# Side-chain replacements in a nanobody against a Mannheimia SH3 domain-containing protein

The target, an SH3 domain-containing protein from Mannheimia: MKLKITVDHKGEGAFPLFKQGSKIHLGKECDRYPNWFSCEIAGYTTYVPRHFVAQGKLLCDYNPTELAVKKDEIVNLIELCYGWAIVERDKDVGWLPCDILISNI

The starting nanobody, numbered sequentially along its chain: QVQLQESGGGLVQAGGSLRLSCAASGSSISDGSVTWYRQAPGKQREWVATMFLSGRTAYASSVEGRFTLSRDNAKNTVYLQMNSLKPEDTAVYYCNLETLDDTYWGQGTQVTVSS

Predicted structure:
């Protein structure tokens, strides 16, 4: 599915790929984005969706880095996750909030 | 408008099985992520399982190995097969569909597991 960016978004974070099985410590659930939790992993502080974690471990490979995009760019939708999307632009993959994305007809 | 209809709940003895259905109308279930939640009386709503847009699945540790998600695109339905049911699985089960534009909830279906 192709999506269009409705407003510029500065990417946040520069995180490595965290591997499945990595130890992760959950903090508080985010008020604005339910089912997203603050976390500590491999010396980084970031956020993780609830269903990526069980028993203090990552259930899948995870990179929380947000994609930097400009208004009217086109991206491909990969996954939807509690108000956020994994998108692909050319070779770049990253997270964007759904509220800046619309269907591209 | 998008609507979700859960079905398949009921009363079952411990060790038994049930299959829950979440049928969508007004949108394709392949346009979003489908999540099952459950809520027992006096408890917070608990995540059970998610079928992602890609068709990948994830399960809460309390149900992994016992519950299985599947999807029938022709019927626009996601199923939750629940095997080896335990009394602690007793709850109202809710289907949730998250699309790009909005999030939709079903009305819930009661699952009661007797010992």
């Amino acid at each position: 599915m192709k999506l269009k960016i409705t407003v510029d978004h500065k990417g946040e974070g520069a995180f490595p790929l965290f591997k499945q099985g990595s130890k992760i410590h959950l903090g508080k659930e985010c008020d604005r984005y339910p089912n997203w939790f603050s976390c500590e992993i491999a010396g980084y502080t970031t956020y993780v969706p609830r269903h990526f974690v069980a028993q203090g471990k990552l259930l899948c490979d995870y990179n929380p880095t947000e994609l930097a995009v400009k208004k009217d760019e086109i991206v491909n939708l990969i996954e939807l996750c509690y108000g956020w999307a994994i998108v692909e632009r050319d070779k770049d993959v990253g997270w964007l909030p759904c509220d800046i994305l619309i269907s591209n007809i | 408008q998008v609507q979700l209809q859960e079905s398949g709940g009921g009363l079952v003895q411990a060790g038994g099985s049930l299959r829950l259905s979440c049928a969508a109308s007004g949108s394709s279930i392949s346009d979003g992520s489908v999540t099952w939640y459950r809520q027992a009386p006096g408890k917070q709503r608990e995540w059970v399982a998610t079928m992602f847009l890609s068709g990948r699945t994830a399960y809460a540790s309390s149900v992994e190995g016992r519950f299985t998600l599947s999807r029938d695109n022709a019927k626009n339905t996601v199923y939750l097969q629940m095997n080896s049911l335990k009394p602690e699985d007793t709850a109202v089960y809710y289907c949730n569909l998250e699309t790009l534009d909005d999030t939709y909830w079903g009305q819930g279906t009661q699952v009661t597991v007797s010992s």

Nothing was measured in a lab: every structure is a prediction, and each effect was judged from the computed interface.

## CDR3 and CDR1 beside the target's Leu80 to Gly83

The first variant carried E98Y. In CDR3 of the binder, Glu98 hydrogen-bonded to the backbone of the target's Tyr82 and Gly83 and lay against Tyr82. The variant ranked lower than the starting design. No reliable pose emerged for Tyr98, but a carboxylate is well suited to accepting hydrogen bonds from a loop backbone, and an aromatic ring probably could not take over that role.

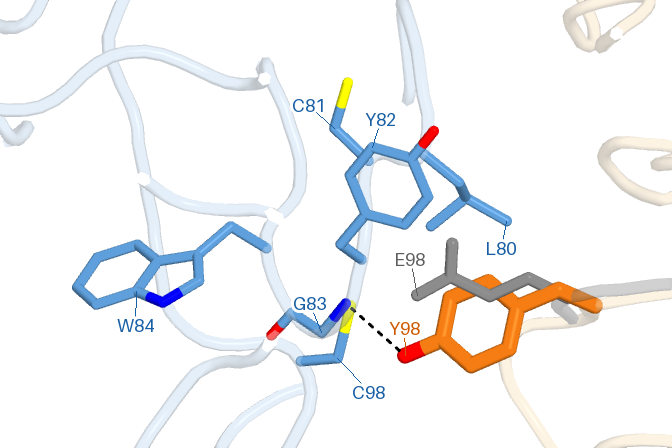
E98Y beside the target's Leu80 to Trp84 and Cys98, with the old side chain in gray, the new one in orange and target residues in blue. The close-ups each come from a single predicted structure, whose polar contacts are dashed; the text goes by what most predictions agree on, which may be fewer bonds.

Next came T99Y, at a CDR3 threonine that only grazed the target's Leu80. Predicted binding was greatly reduced. The pose was too uncertain to show new contacts, so it remains a guess that the ring was too bulky for this spot.

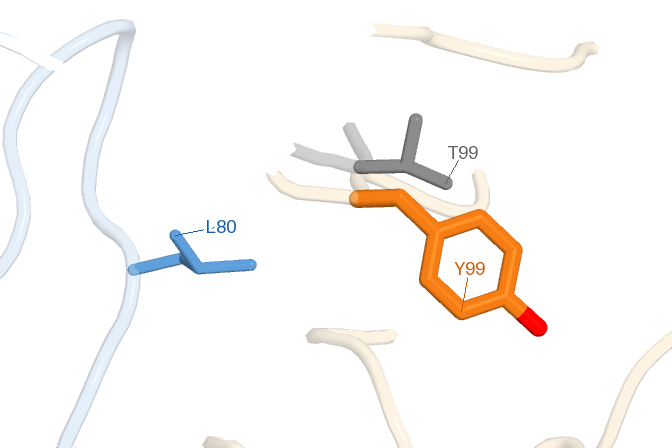
T99Y with the target's Leu80.

S33Y and E98W were tried together. Ser33, in CDR1, hydrogen-bonded to the backbone of the target's Leu80, while Glu98 held the nearby loop. This variant ranked far lower, again without a dependable pose. Both replacements put large rings where polar groups had met the target's backbone, and either could have been responsible. The starting design remained the best so far.

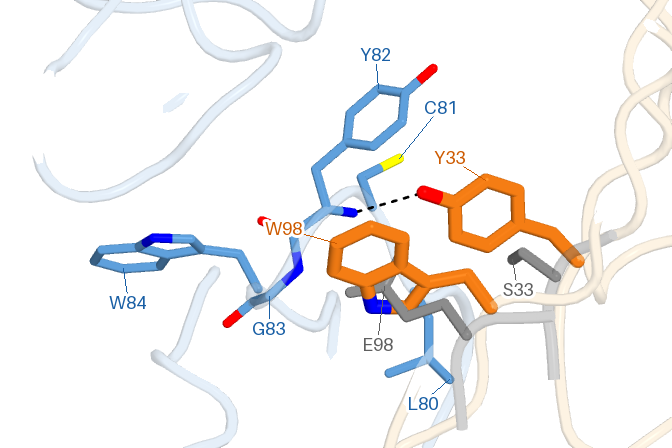
S33Y and E98W with the target's Leu80 to Trp84.

## CDR2 at the target's helix, and the contacts around it

A58F enlarged a CDR2 alanine that rested on His51, in a helix of the target. Predicted binding was greatly improved, and this became the best design so far. Phe58 reached the target's Phe52, Leu59 and Cys60, probably covering a nonpolar patch that a methyl group was too short to reach. Elsewhere, the binder's Leu53 gained contact with the target's Leu80, its Phe52 left the target's His51, and its framework Tyr37 lost a hydrogen bond to the target's Asn35.

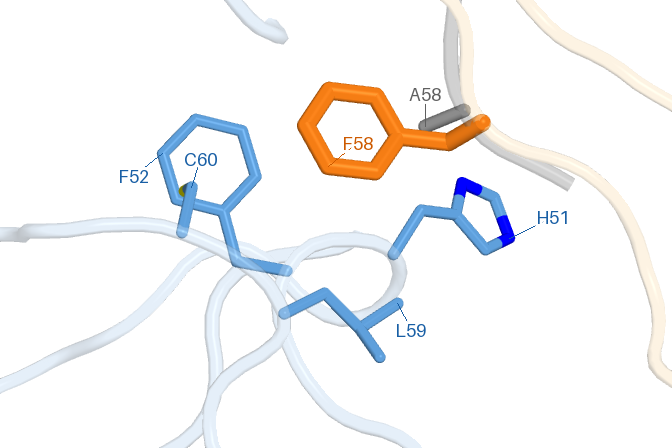
A58F with the target's His51, Phe52, Leu59 and Cys60.

With Phe58 carried forward, D31W was paired with T99I. Asp31 of CDR1 lay against the target's Met1, and Thr99 brushed Leu80. The pair ranked far lower. Trp31 still lay against Met1 and Ile99 still only brushed Leu80, so the contacts neither explained the drop nor showed which replacement caused it.

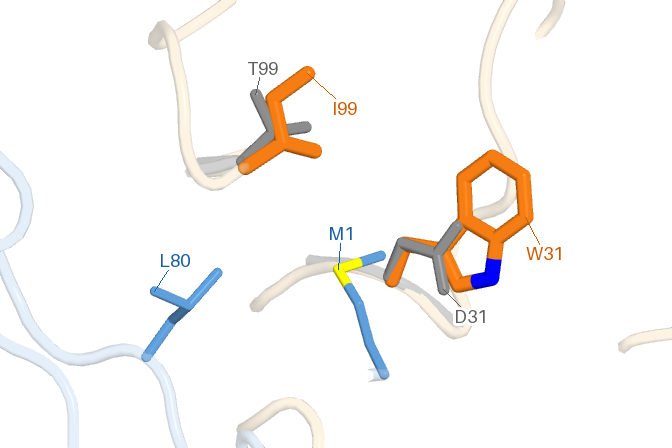
D31W and T99I with the target's Met1 and Leu80.

T50G and S54A trimmed two CDR2 side chains. Thr50 made light contact with the target's His51 and Tyr82, and Ser54 hydrogen-bonded to the target's Glu79 through both its hydroxyl and its backbone. Predicted binding was essentially unchanged, and the pair was not kept. Gly50 had no lasting contact, while Ala54 retained the backbone bond. The binder's Tyr37 and Trp47 gained hydrogen bonds to the target's Asn35 and Tyr82, and its Phe52 shifted from the target's Phe52 and Glu79 to His51. The two hydroxyls thus seemed dispensable, though these adjustments may have masked a cost.

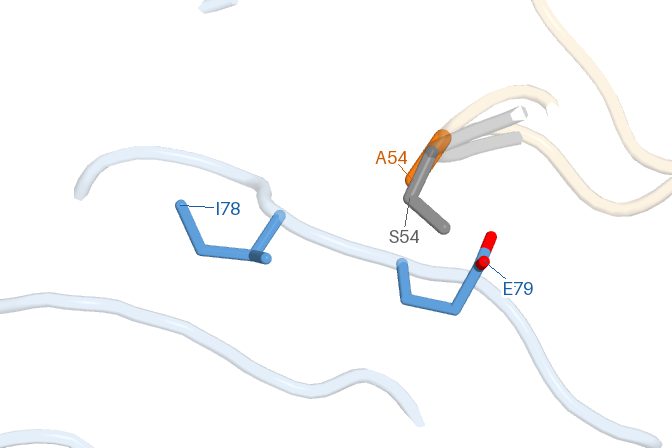
S54A with the target's Ile78 and Glu79.

L53K put a charge on a CDR2 position where leucine packed against Leu77 and Leu80 of a target strand and made a backbone hydrogen bond to Glu79. The variant ranked far below the best design so far. Lys53 kept only the Leu77 contact, and the binder's Phe52 lost touch with the target's Tyr82. A branched hydrocarbon probably suited the target's leucines much better than a flexible, charged chain, even with an acidic residue nearby.

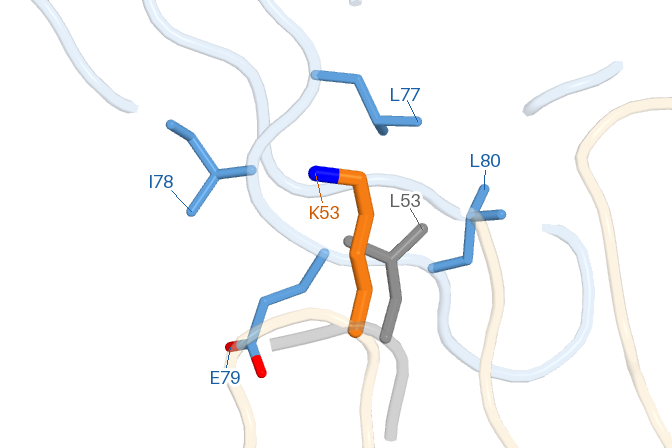
L53K with the target's Leu77, Ile78, Glu79 and Leu80.

T99E made the binder's Thr99, still at the fringe of the target's Leu80, acidic. Predicted binding was reduced. Glu99 made the same marginal contact, which left the result unexplained, although a leucine offers a carboxylate no polar partner.

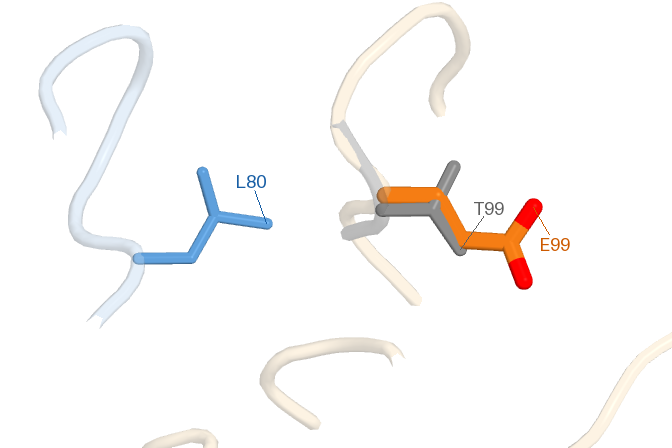
T99E with the target's Leu80.

F52Y and F58D altered both CDR2 phenylalanines. The binder's Phe52 packed against the target's Phe52, Glu79, Cys81 and Tyr82, and Phe58 covered the target's Phe52, Leu59 and Cys60. The variant ranked far lower. Tyr52 hydrogen-bonded to His51 and packed against it and the target's Phe52 and Glu79, but Asp58 held no stable contact. Uncovering the nonpolar patch was a plausible cause, given the earlier gain from A58F, but a cost from Tyr52 could not be excluded.

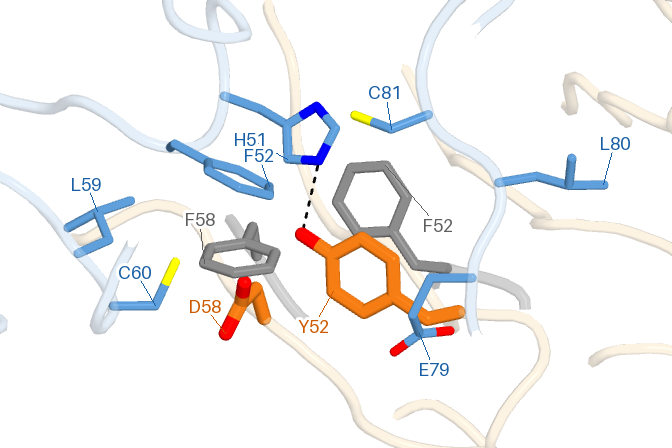
F52Y and F58D with the target's His51, Phe52, Leu59, Cys60 and Glu79 to Cys81.

Another variant combined F52L with S54K, replacing the ring that lay between the target's helix and strand, and the serine bonded to Glu79. It ranked about level and was set aside. Leu52 packed against the target's His51 and Glu79, and the binder's Thr50 and Phe58 also settled against His51. Lys54 lay along Ile78 and Glu79 and kept the backbone bond, but formed no salt bridge, while the binder's Arg56 lost the one it had with Glu79. The result could have reflected two neutral replacements or two opposing ones.

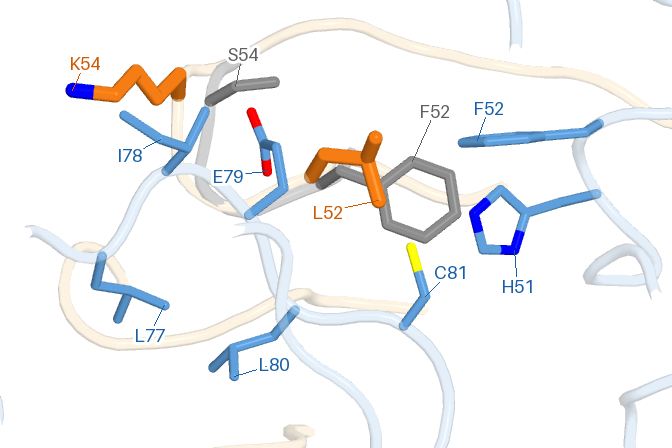
F52L and S54K with the target's His51, Phe52 and Leu77 to Cys81.

## The target's Tyr82 loop, Glu79 strand and His51 helix

E98V removed the binder's carboxylate that bonded to the backbone of the target's Tyr82 and Gly83. Predicted binding was reduced. Val98 lost the loop contacts and merely skimmed Leu80. Since a small side chain had now ranked lower here, as the large ones had, the missing hydrogen bonds were a likelier explanation than crowding alone.

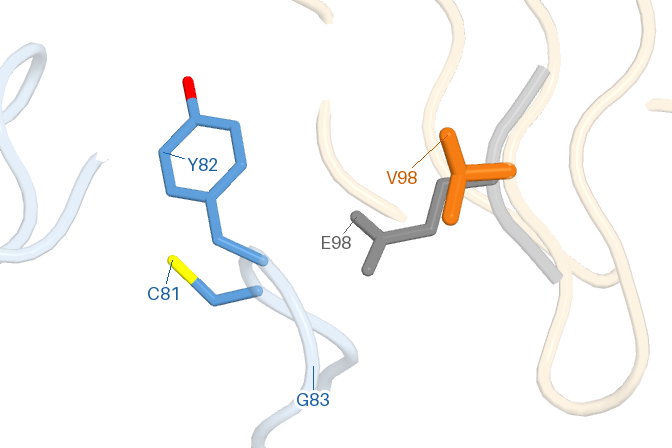
E98V with the target's Cys81, Tyr82 and Gly83.

D31E and S54L lengthened the binder's acid beside the target's Met1 and replaced the hydroxyl bonded to Glu79. Together they ranked far lower. Glu31 stayed on Met1, and Leu54 packed against Ile78 while retaining the backbone bond. The binder's Leu53 moved from Leu80 to Glu79, and Arg56 lost its salt bridge. Leu53 leaving Leu80 echoed the L53K variant and may have mattered, but neither replacement was tested alone.

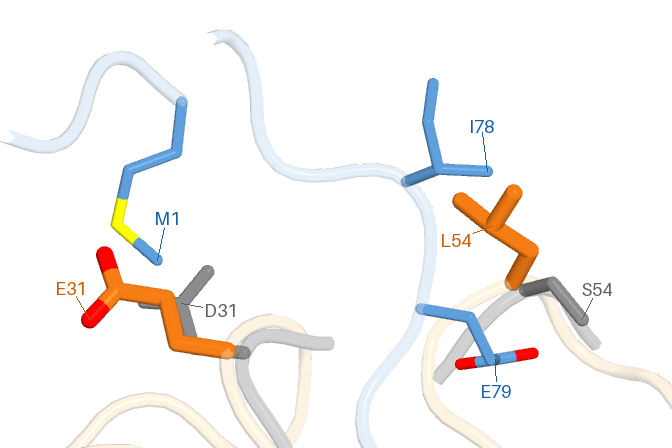
D31E and S54L with the target's Met1, Ile78 and Glu79.

T50N placed an amide where the binder's threonine lightly touched the target's His51 and Tyr82. Predicted binding stayed about the same, so Thr50 was retained. Asn50 hydrogen-bonded to His51 and packed against it, as did the rings of the binder's Phe52 and Phe58. However, the binder's Ser33 traded its hydrogen bond to Leu80 for simple packing, its Phe52 left Tyr82, and the Arg56 salt bridge disappeared. The gains and losses apparently balanced.

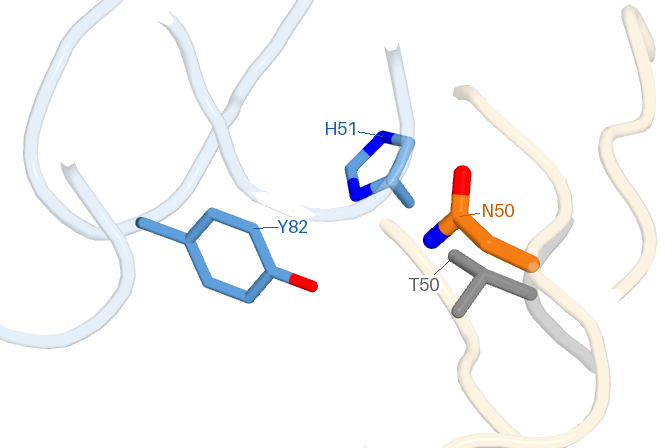
T50N with the target's His51 and Tyr82.

F58I exchanged the ring covering the target's Phe52, Leu59 and Cys60 for a branched aliphatic group. The ranking hardly moved, and Phe58 stayed. Ile58 packed against the target's His51, Phe52 and Cys60, while the framework's Trp47 picked up Leu59 and Tyr37 reached His51. The binder's Phe52 lost Tyr82, and Ser54 packed against Glu79 without its backbone bond. Position 58 appeared to need nonpolar bulk, though not necessarily a ring.

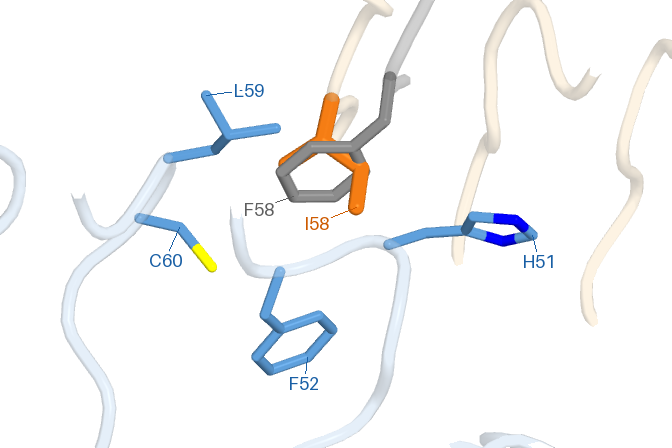
F58I with the target's His51, Phe52, Leu59 and Cys60.

F52L was then tried alone, replacing the binder's ring that touched the target's Phe52, Glu79, Cys81 and Tyr82. It ranked higher and became the best design so far. Leu52 packed against the target's His51, Phe52 and Glu79. The binder's Thr50 and Phe58 closed in on His51, and its framework Ser61 met Gln55. The smaller side chain may have let CDR2 sit more snugly on the helix. The result also suggested that S54K had cancelled this benefit in the earlier pair.

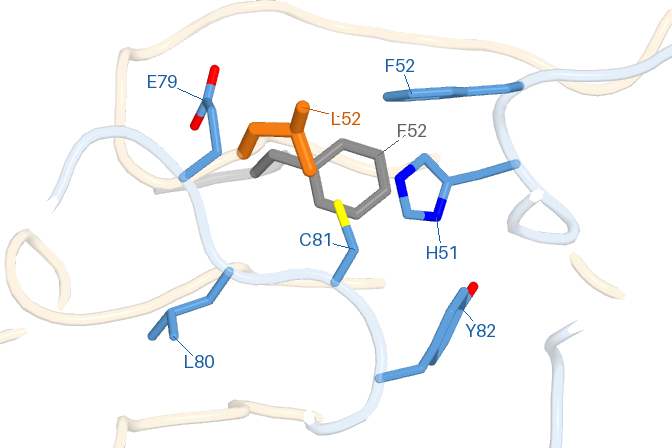
F52L with the target's His51, Phe52 and Glu79 to Tyr82.

## CDR1 and the edge of the target's Leu80

On the design carrying Leu52 and Phe58, S30I changed a CDR1 serine that had no persistent contact with the target. Predicted binding was about unchanged, and the replacement was dropped. Ile30 found no partner either, so its added nonpolar surface presumably had nothing to cover.

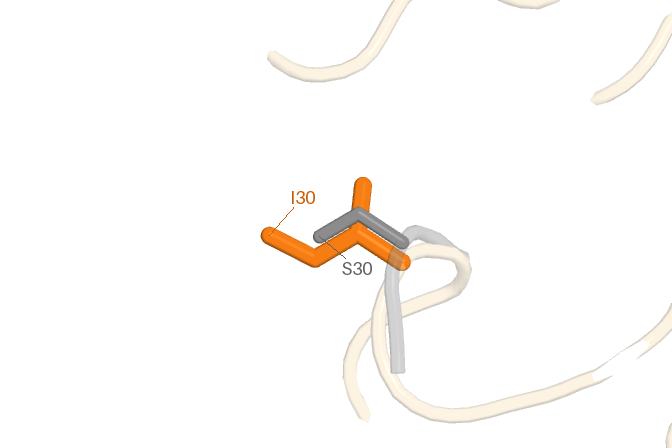
S30I, with no target residue near enough to be drawn.

S33T and T99L changed the binder's serine that bonded to the backbone of the target's Leu80 and the threonine that grazed the same residue. Predicted binding was improved, and both were kept. Thr33 preserved the hydrogen bond, and Leu99 still touched Leu80 only lightly. Subtler packing or steadier loops might have helped, but the contacts did not account for the gain, and it could not be assigned to either replacement.

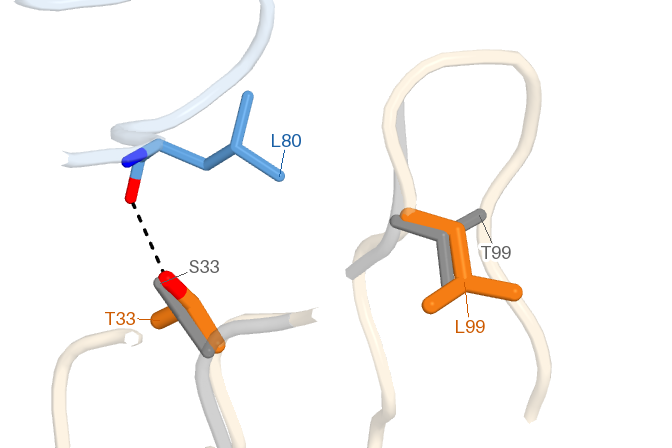
S33T and T99L with the target's Leu80.

## What the predictions favor against this target

The best design overall carried S33T, F52L, A58F and T99L. It ranked far above the start, and its interface was predicted with confidence.

Its sequence: QVQLQESGGGLVQAGGSLRLSCAASGSSISDGTVTWYRQAPGKQREWVATMLLSGRTFYASSVEGRFTLSRDNAKNTVYLQMNSLKPEDTAVYYCNLELLDDTYWGQGTQVTVSS

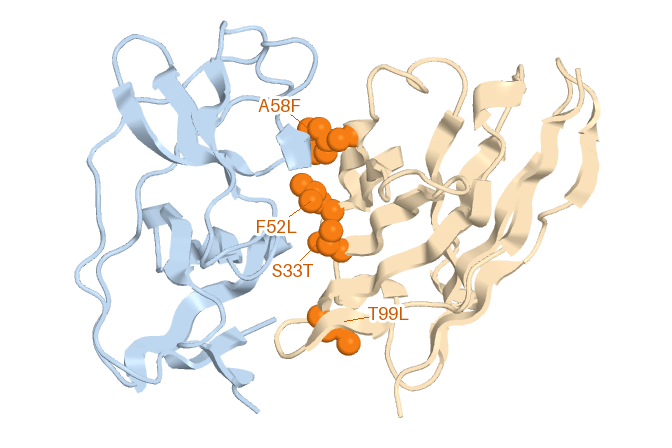
The whole final complex, with the target in pale blue, the binder in pale orange and the side chains that differ from the start as orange spheres.

The predictions favored a nonpolar CDR2 surface spanning the target's helix and strand. Binder position 58 did best with a sizeable hydrophobic residue, phenylalanine or isoleucine, against the target's Phe52 and Cys60. At position 52, leucine was preferred to phenylalanine, and position 53 favored leucine beside the target's Leu77. The binder's Trp47, on the target's Arg50 and His51, and Leu100, on Leu3, Cys98, Leu101 and Ile102, were part of both the starting and final interfaces but were never varied.

The favored polar contacts were to the target's backbone: Glu98 to Tyr82 and Gly83, and a small hydroxyl-bearing residue at position 33 to Leu80. Binder positions 30 and 50 were tolerant, and the Arg56 salt bridge to Glu79 was absent from the final interface.

The predictions argued against replacing Glu98, putting lysine at 53, or putting tyrosine or glutamate at 99. Aspartate at 58, tyrosine at 33, long side chains at 54 and changes to Asp31 also looked unfavorable, though these were seen only in pairs.